How can a binder grip a surface where greasy side chains lie among acidic ones and backbone groups? Covering the first is usually favorable, but burying the others costs them their hydrogen bonds to water. This largely helical site on the antirestriction protein ArdC from Litorivivens poses that problem.

The target sequence: MIRHFVLLKWNQTLSEEQLTTFNAAYAALPEQVTSIRNIAHGPDKQFYPGNYDYVLMLDFDNKADLDDYVASPAHAELLEKVVGPFLEGWAIAQIEI

The starting binder, a nanobody: QVQLVESGGGLVQAGGSLRLSCAASGSIDRIVRSGWYRQAPGKERELVAAIISDGSTNYADSVKGRFTISRDNAKNTVYLQMNSLKPEDTAVYYCNFLVVIRERGLNFLGNYWGKGTPVTVSS

Modelled complex:
Amino acid sequence: MIRHFVLLKWNQTLSEEQLTTFNAAYAALPEQVTSIRNIAHGPDKQFYPGNYDYVLMLDFDNKADLDDYVASPAHAELLEKVVGPFLEGWAIAQIEI
Amino acid sequence: QVQLVESGGGLVQAGGSLRLSCAASGSIDRIVRSGWYRQAPGKERELVAAIISDGSTNYADSVKGRFTISRDNAKNTVYLQMNSLKPEDTAVYYCNFLVVIRERGLNFLGNYWGKGTPVTVSS
Repeated sequence: MIRHFVLLKWNQTLSEEQLTTFNAAYAALPEQVTSIRNIAHGPDKQFYPGNYDYVLMLDFDNKADLDDYVASPAHAELLEKVVGPFLEGWAIAQIEI
Repeated sequence: QVQLVESGGGLVQAGGSLRLSCAASGSIDRIVRSGWYRQAPGKERELVAAIISDGSTNYADSVKGRFTISRDNAKNTVYLQMNSLKPEDTAVYYCNFLVVIRERGLNFLGNYWGKGTPVTVSS
């Protein structure tokens, strides 16, 4: 199983409405991309200095299923219309579990 | 690849105006956001103005009412009209394009920066 991590840093303080919209978009991903086995997402708890602002975790059976997500219209829409407008920086990583 | 070419900087008296231009060339599939950042000596880079794919704009509080961002989608060009310039606006101005790159059917973000154009506002 492949675990895919996304850490996001915002370029501005998000309003409650903006954050609610963002949370809803991620919560809807499994309905749009059926190869997602597990999802976790949410604002970072800000326990330590230097933390990112938001975290996404997605599990897939294999790399091909991850590639299907990265190729999907749902991912492209999320990048263009949901994540991208507020993004200052990001990091991604994959591990095998 | 995407290349950015900035123009329009220089020296101007306080109260004057400048118009910055940034043209993007290369393979651009989709623009998520374009805009301008600035960095004064000894300070962190800060967002000045941005325009996103739906046309909505965002401005730093320090420039609201004085600066206007606009774009020409046909030319992949973003503009910053800077009016009522103050010495505090002295900085290097960088254009920024955040784009979706599609490669072999996969979608990735690409973040591209201009080399910077100096703006000096004299009192």

All structures and effects on binding here come from computation, not measurement. Numbering is sequential along each chain, not by an antibody scheme. Each round alters the parent, the best design so far, and is judged against it.

What happens on swapping leucine 98 to lysine in the binder's CDR3 loop? The modelled interface deteriorates. Leu98 rests against the target's Gly84 and Trp90, which lysine only grazes, and binder Arg33 loses hydrogen bonds to the target backbone. A charged tip probably suits this nonpolar spot poorly.

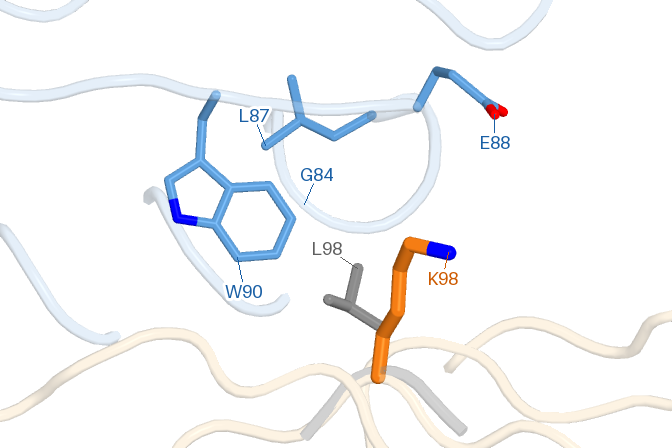
Leucine 98 to lysine beside target Gly84, Leu87, Glu88 and Trp90, with the old side chain gray, the new orange and the target's residues blue. Only one of the repeated predictions is pictured each time, with dashes for its possible hydrogen bonds; the text follows the consensus of the predictions, so the two can differ.

What about isoleucine 52 to threonine in CDR2, together with leucine 109 to arginine in CDR3? The modelled interface deteriorates sharply. In the parent, Ile52 covers target Pro85, and Leu109 meets target Leu79 and Trp90. The variant cannot be placed reliably. Losing hydrophobic contact is a plausible cause, but neither swap can be singled out.

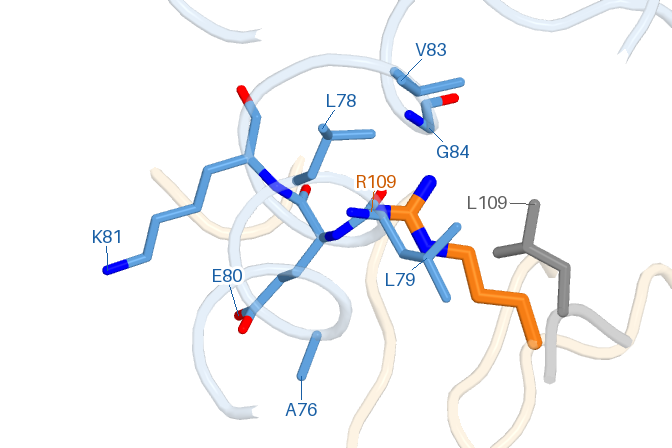
Leucine 109 to arginine, laid onto the parent's pose, near target Leu79, Val83 and Gly84.

How does glycine 105 to tyrosine in CDR3 fare? The modelled interface deteriorates. Both residues merely brush target Ala71, so the contacts offer no explanation. The loop may need glycine's flexibility.

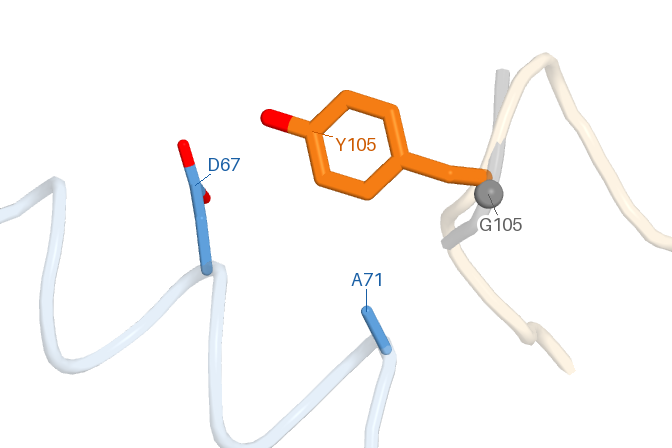
Glycine 105 to tyrosine near target Asp67 and Ala71.

What follows from serine 34 to methionine in CDR1, plus valine 100 to leucine in CDR3? The modelled interface improves, and this becomes the parent. Val100 scarcely reaches target Leu79, while the longer leucine settles against it and neighboring Glu80. The binder's framework residues Tyr37 and Leu47 also engage target Asn11. Met34 has no lasting target contact but could act indirectly, so the credit belongs to the pair.

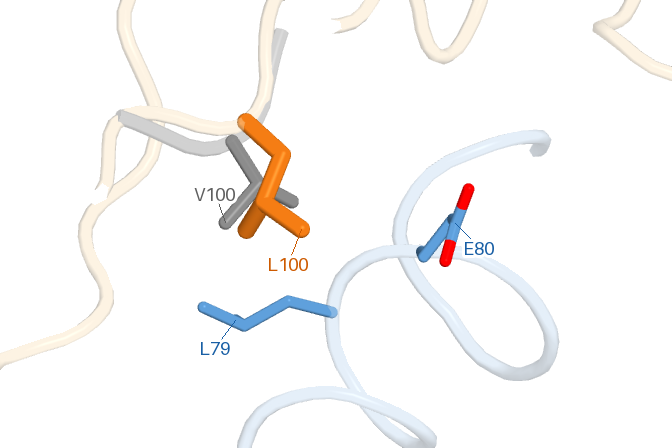
Valine 100 to leucine beside target Leu79 and Glu80.

Does swapping isoleucine 52 to phenylalanine matter? The modelled interface holds about level, and the parent stays. Either side chain covers target Pro85, suggesting room for different hydrophobic shapes, though some contacts slip elsewhere.

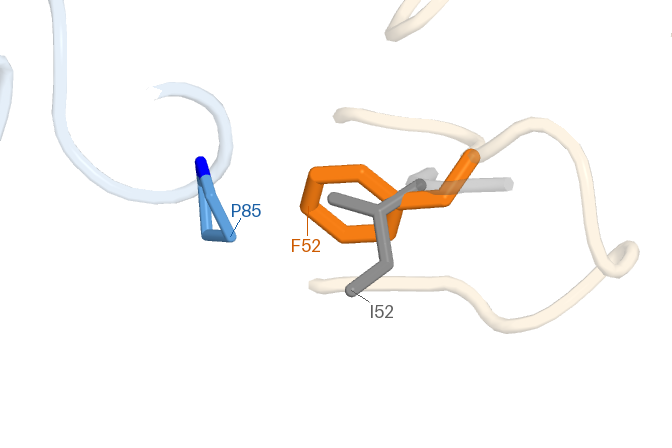
Isoleucine 52 to phenylalanine beside target Pro85.

What comes of pairing leucine 100 to isoleucine with asparagine 107 to proline in CDR3? The modelled interface deteriorates. Ile100 loses target Glu80 and only skims Leu79. Asn107 hydrogen-bonds to the target backbone at Val70 and Ala71, whereas proline, lacking a donor, just leans on them. Either loss could be responsible.

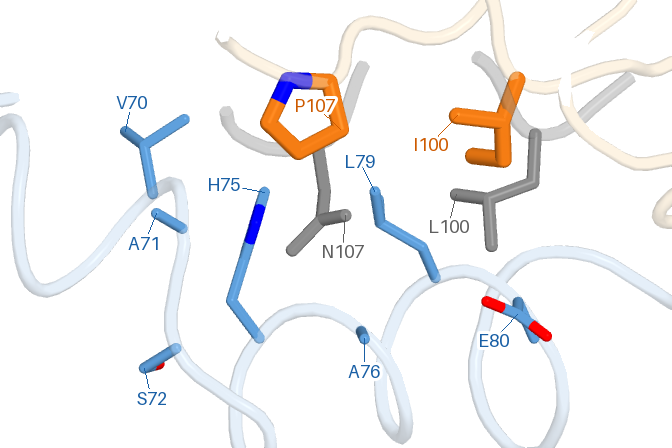
Asparagine 107 to proline and leucine 100 to isoleucine, with target Val70, Ala71, Leu79 and Glu80.

Where does leucine 106 to valine in CDR3 lead? To a large deterioration of the modelled interface. Leucine spans Asp67, Val70 and Ala71 on a target helix, while valine keeps only a faint touch on Val70. It is probably too short to cover that face.

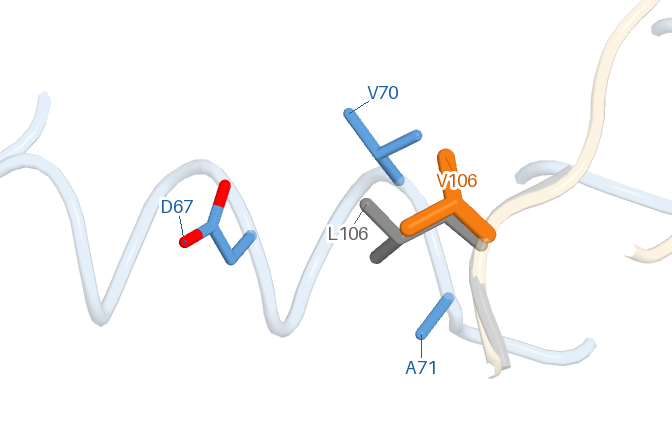
Leucine 106 to valine beside target Asp67, Val70 and Ala71.

What does leucine 98 to arginine do? The modelled interface deteriorates. Arginine keeps leucine's partners and adds hydrogen bonds to the target backbone at Gly84 and Leu87. However, binder Arg33 loses its bond to that glycine, and binder Tyr37 leaves target Asn11. The new bonds may not repay the cost of burying a charge.

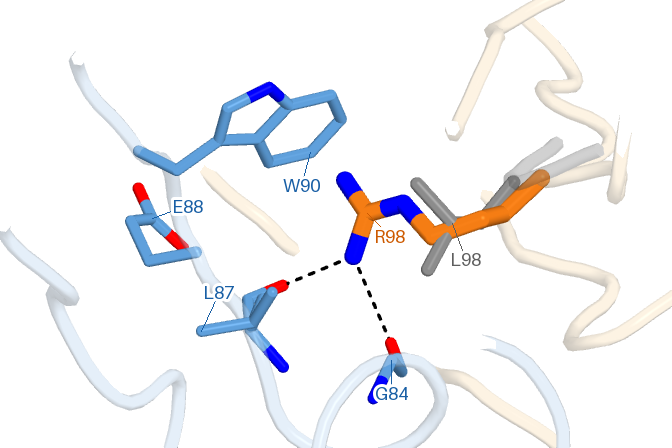
Leucine 98 to arginine among target Gly84, Leu87, Glu88 and Trp90.

And asparagine 107 to arginine? Here the modelled interface deteriorates. The main-chain hydrogen bond with target Val70 survives, but the side chain's bond to that residue goes, as does binder Leu106's contact with target Ala71. The compact amide seems to fit this backbone better.

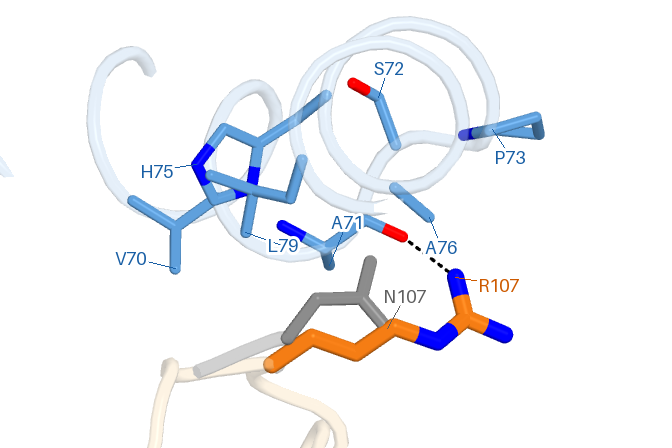
Asparagine 107 to arginine near target Val70, Ala71 and Ala76.

What is the effect of arginine 30 to tyrosine in CDR1? The modelled interface is essentially unchanged, so the parent is kept. A salt bridge to target Glu80 gives way to a hydrogen bond, suggesting that a neutral donor can serve this carboxylate about as well.

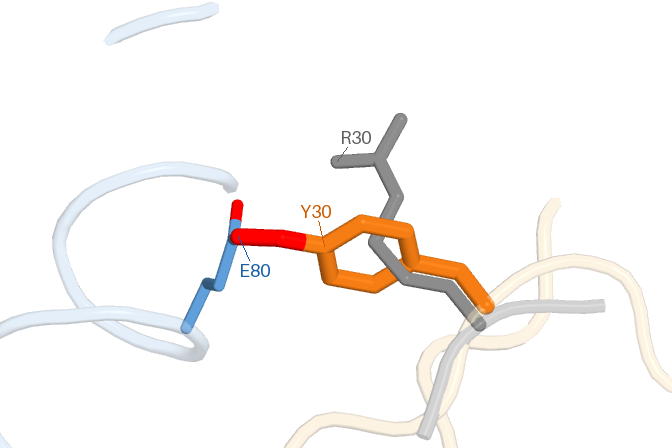
Arginine 30 to tyrosine beside target Glu80.

How does arginine 33 to serine in CDR1 turn out? The modelled interface improves, and the swap is carried forward. Arginine hydrogen-bonds to the target backbone at Gly84, Pro85 and Leu87. Serine makes no persistent contact, but the binder's framework Trp113 now reaches target Glu88. Perhaps the bulky, charged arginine costs more to accommodate than its bonds return.

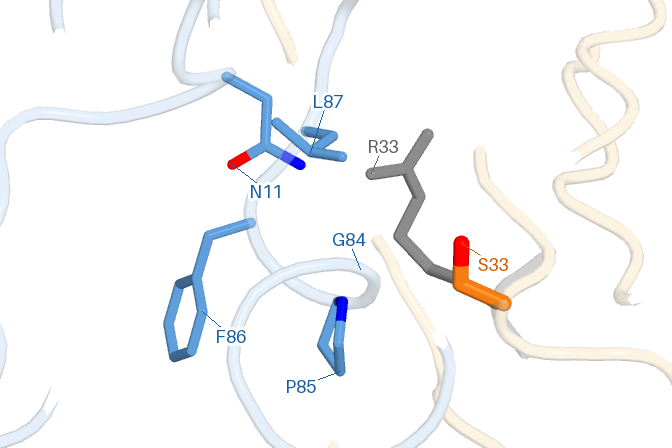
Arginine 33 to serine near target Gly84, Pro85 and Leu87.

What about arginine 104 to asparagine in CDR3? Little changes in the modelled interface, and the parent stands. Neither residue engages the target steadily, which probably explains the indifference.

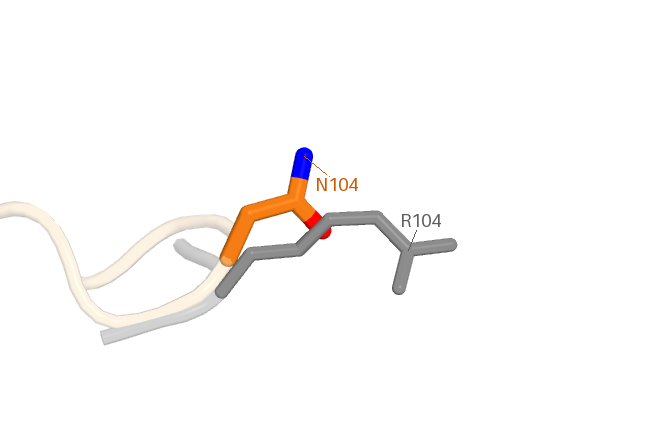
Arginine 104 to asparagine, with no target residue near enough to draw.

What results from isoleucine 52 to leucine alongside leucine 106 to tyrosine? Together they make the modelled interface deteriorate. Leu52 still meets target Pro85, and Tyr106 still spans target Asp67, Val70 and Ala71. The contacts reveal neither the reason nor which swap is responsible.

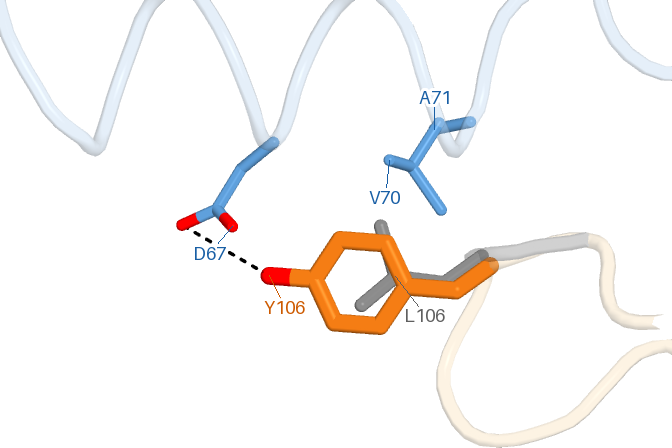
Leucine 106 to tyrosine beside target Asp67, Val70 and Ala71.

How does leucine 98 to methionine compare? The modelled interface improves, giving a new parent. Methionine stays against the target's Trp90 and trades its Gly84 for Leu87. Flexible like lysine and arginine but uncharged, it plausibly reaches this hydrophobic pair without their cost in shedding water.

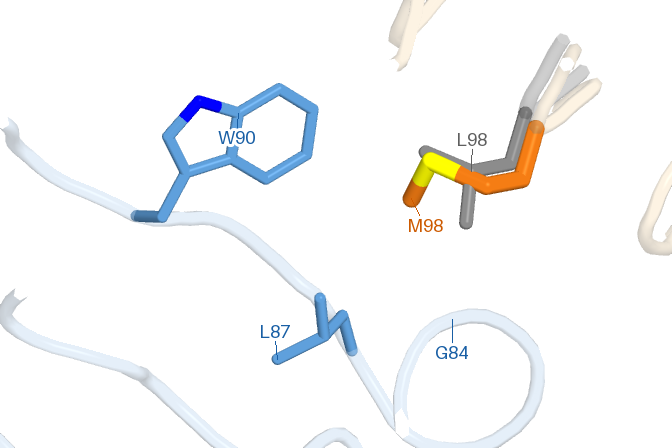
Leucine 98 to methionine among target Gly84, Leu87 and Trp90.

What happens with leucine 109 to threonine? The modelled interface deteriorates greatly. Target Leu79 and Trp90 remain in contact, so the loss is not one of partners. A smaller, partly polar side chain probably fills the space beside them less well.

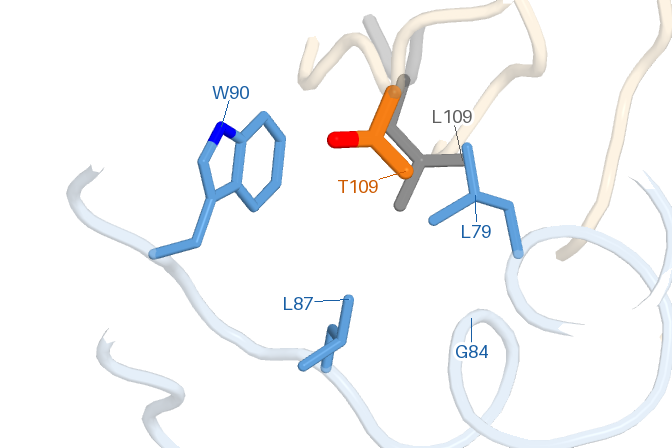
Leucine 109 to threonine near target Leu79 and Trp90.

What does a round with valine 32 to histidine in CDR1 bring? A steep deterioration of the modelled interface. Histidine touches the same target residues, Glu80, Gly84 and Pro85, but binder Arg30 and Asn107 lose close contact with target Glu80 and Ala76, respectively. The larger, polar ring may wedge the surfaces apart.

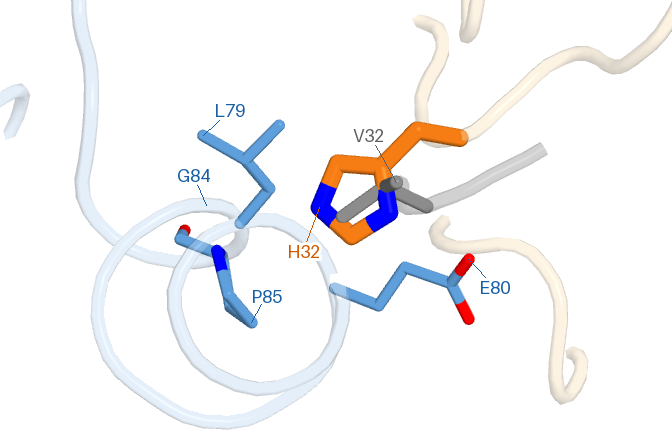
Valine 32 to histidine beside target Glu80, Gly84 and Pro85.

What if valine 32 to phenylalanine accompanies leucine 100 to tyrosine? The modelled interface deteriorates severely. Phe32 loses target Glu80, while Tyr100 gives up target Leu79 and Glu80 for a glancing touch on Ala76. The rings may be too bulky, though their effects cannot be separated.

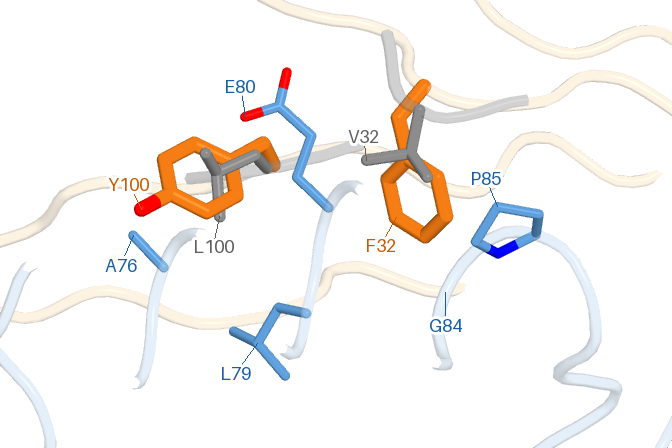
Valine 32 to phenylalanine and leucine 100 to tyrosine, with target Ala76, Leu79, Glu80, Gly84 and Pro85.

How does leucine 109 to tyrosine fare? The modelled interface deteriorates by a wide margin. Tyrosine keeps the target's Leu79 and Trp90 and adds its Val83, Gly84 and Leu87, yet binder Leu100 and Asn107 lose contacts. The ring seems to gain room at their expense.

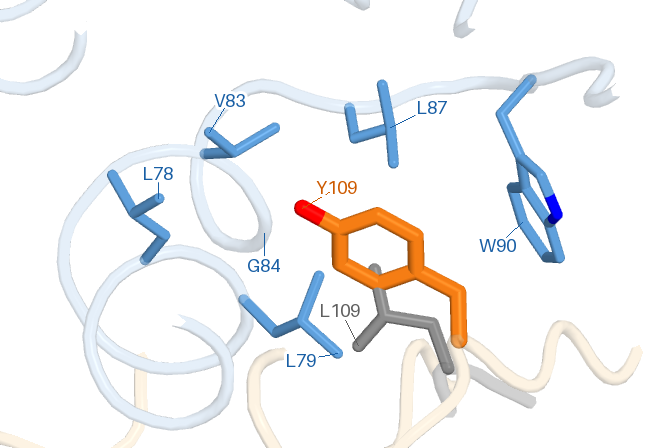
Leucine 109 to tyrosine among target Leu79, Val83, Gly84, Leu87 and Trp90.

What comes of leucine 106 to glutamate with glycine 110 to proline, both in CDR3? The modelled interface deteriorates drastically. In the parent, Leu106 lies against target Asp67, Val70 and Ala71, and Gly110 skims target Trp90. No dependable placement emerges for the variant. Glutamate might repel the aspartate, or proline might distort the loop.

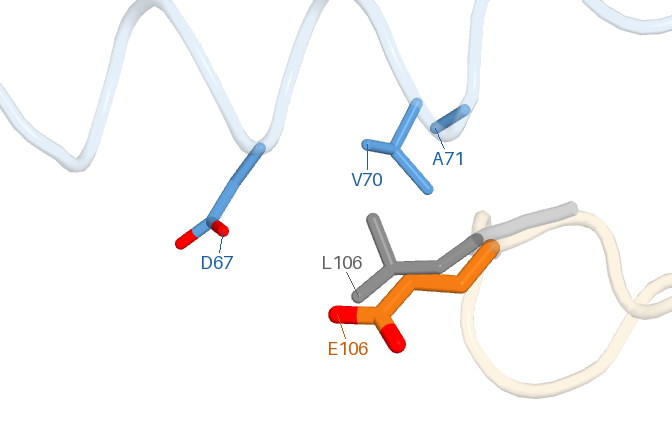
Leucine 106 to glutamate near target Asp67, Val70 and Ala71.

The best design overall carries arginine 33 to serine, serine 34 to methionine, leucine 98 to methionine and valine 100 to leucine. Its interface is confidently modelled and far better in prediction than the starting one.

Its sequence: QVQLVESGGGLVQAGGSLRLSCAASGSIDRIVSMGWYRQAPGKERELVAAIISDGSTNYADSVKGRFTISRDNAKNTVYLQMNSLKPEDTAVYYCNFMVLIRERGLNFLGNYWGKGTPVTVSS

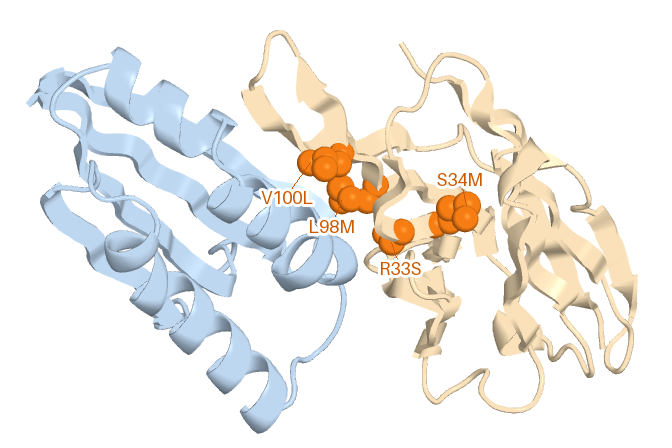
The whole final complex, with the target pale blue, the binder pale orange and side chains that differ from the start as orange spheres.

For this target, the predictions favor uncharged, closely sized side chains at the center. They prefer binder Leu109 against target Leu79 and Trp90, binder Met98 against target Leu87 and Trp90, and binder Leu106 across the target helix from Asp67 to Ala71. Near target Glu80, they favor the binder's small Val32 and its Leu100, although the latter's benefit appears only together with Met34.

Among polar contacts, they favor binder Asn107 bonding to the target backbone, and accept arginine or tyrosine at binder position 30. Isoleucine or phenylalanine at 52 can cover target Pro85, serine is preferred to arginine at 33, and glycine to tyrosine at 105. They argue against positive charge at binder position 98, shorter side chains at 106 or 109, and bulky rings at 32 or 109, even where a swap adds contacts.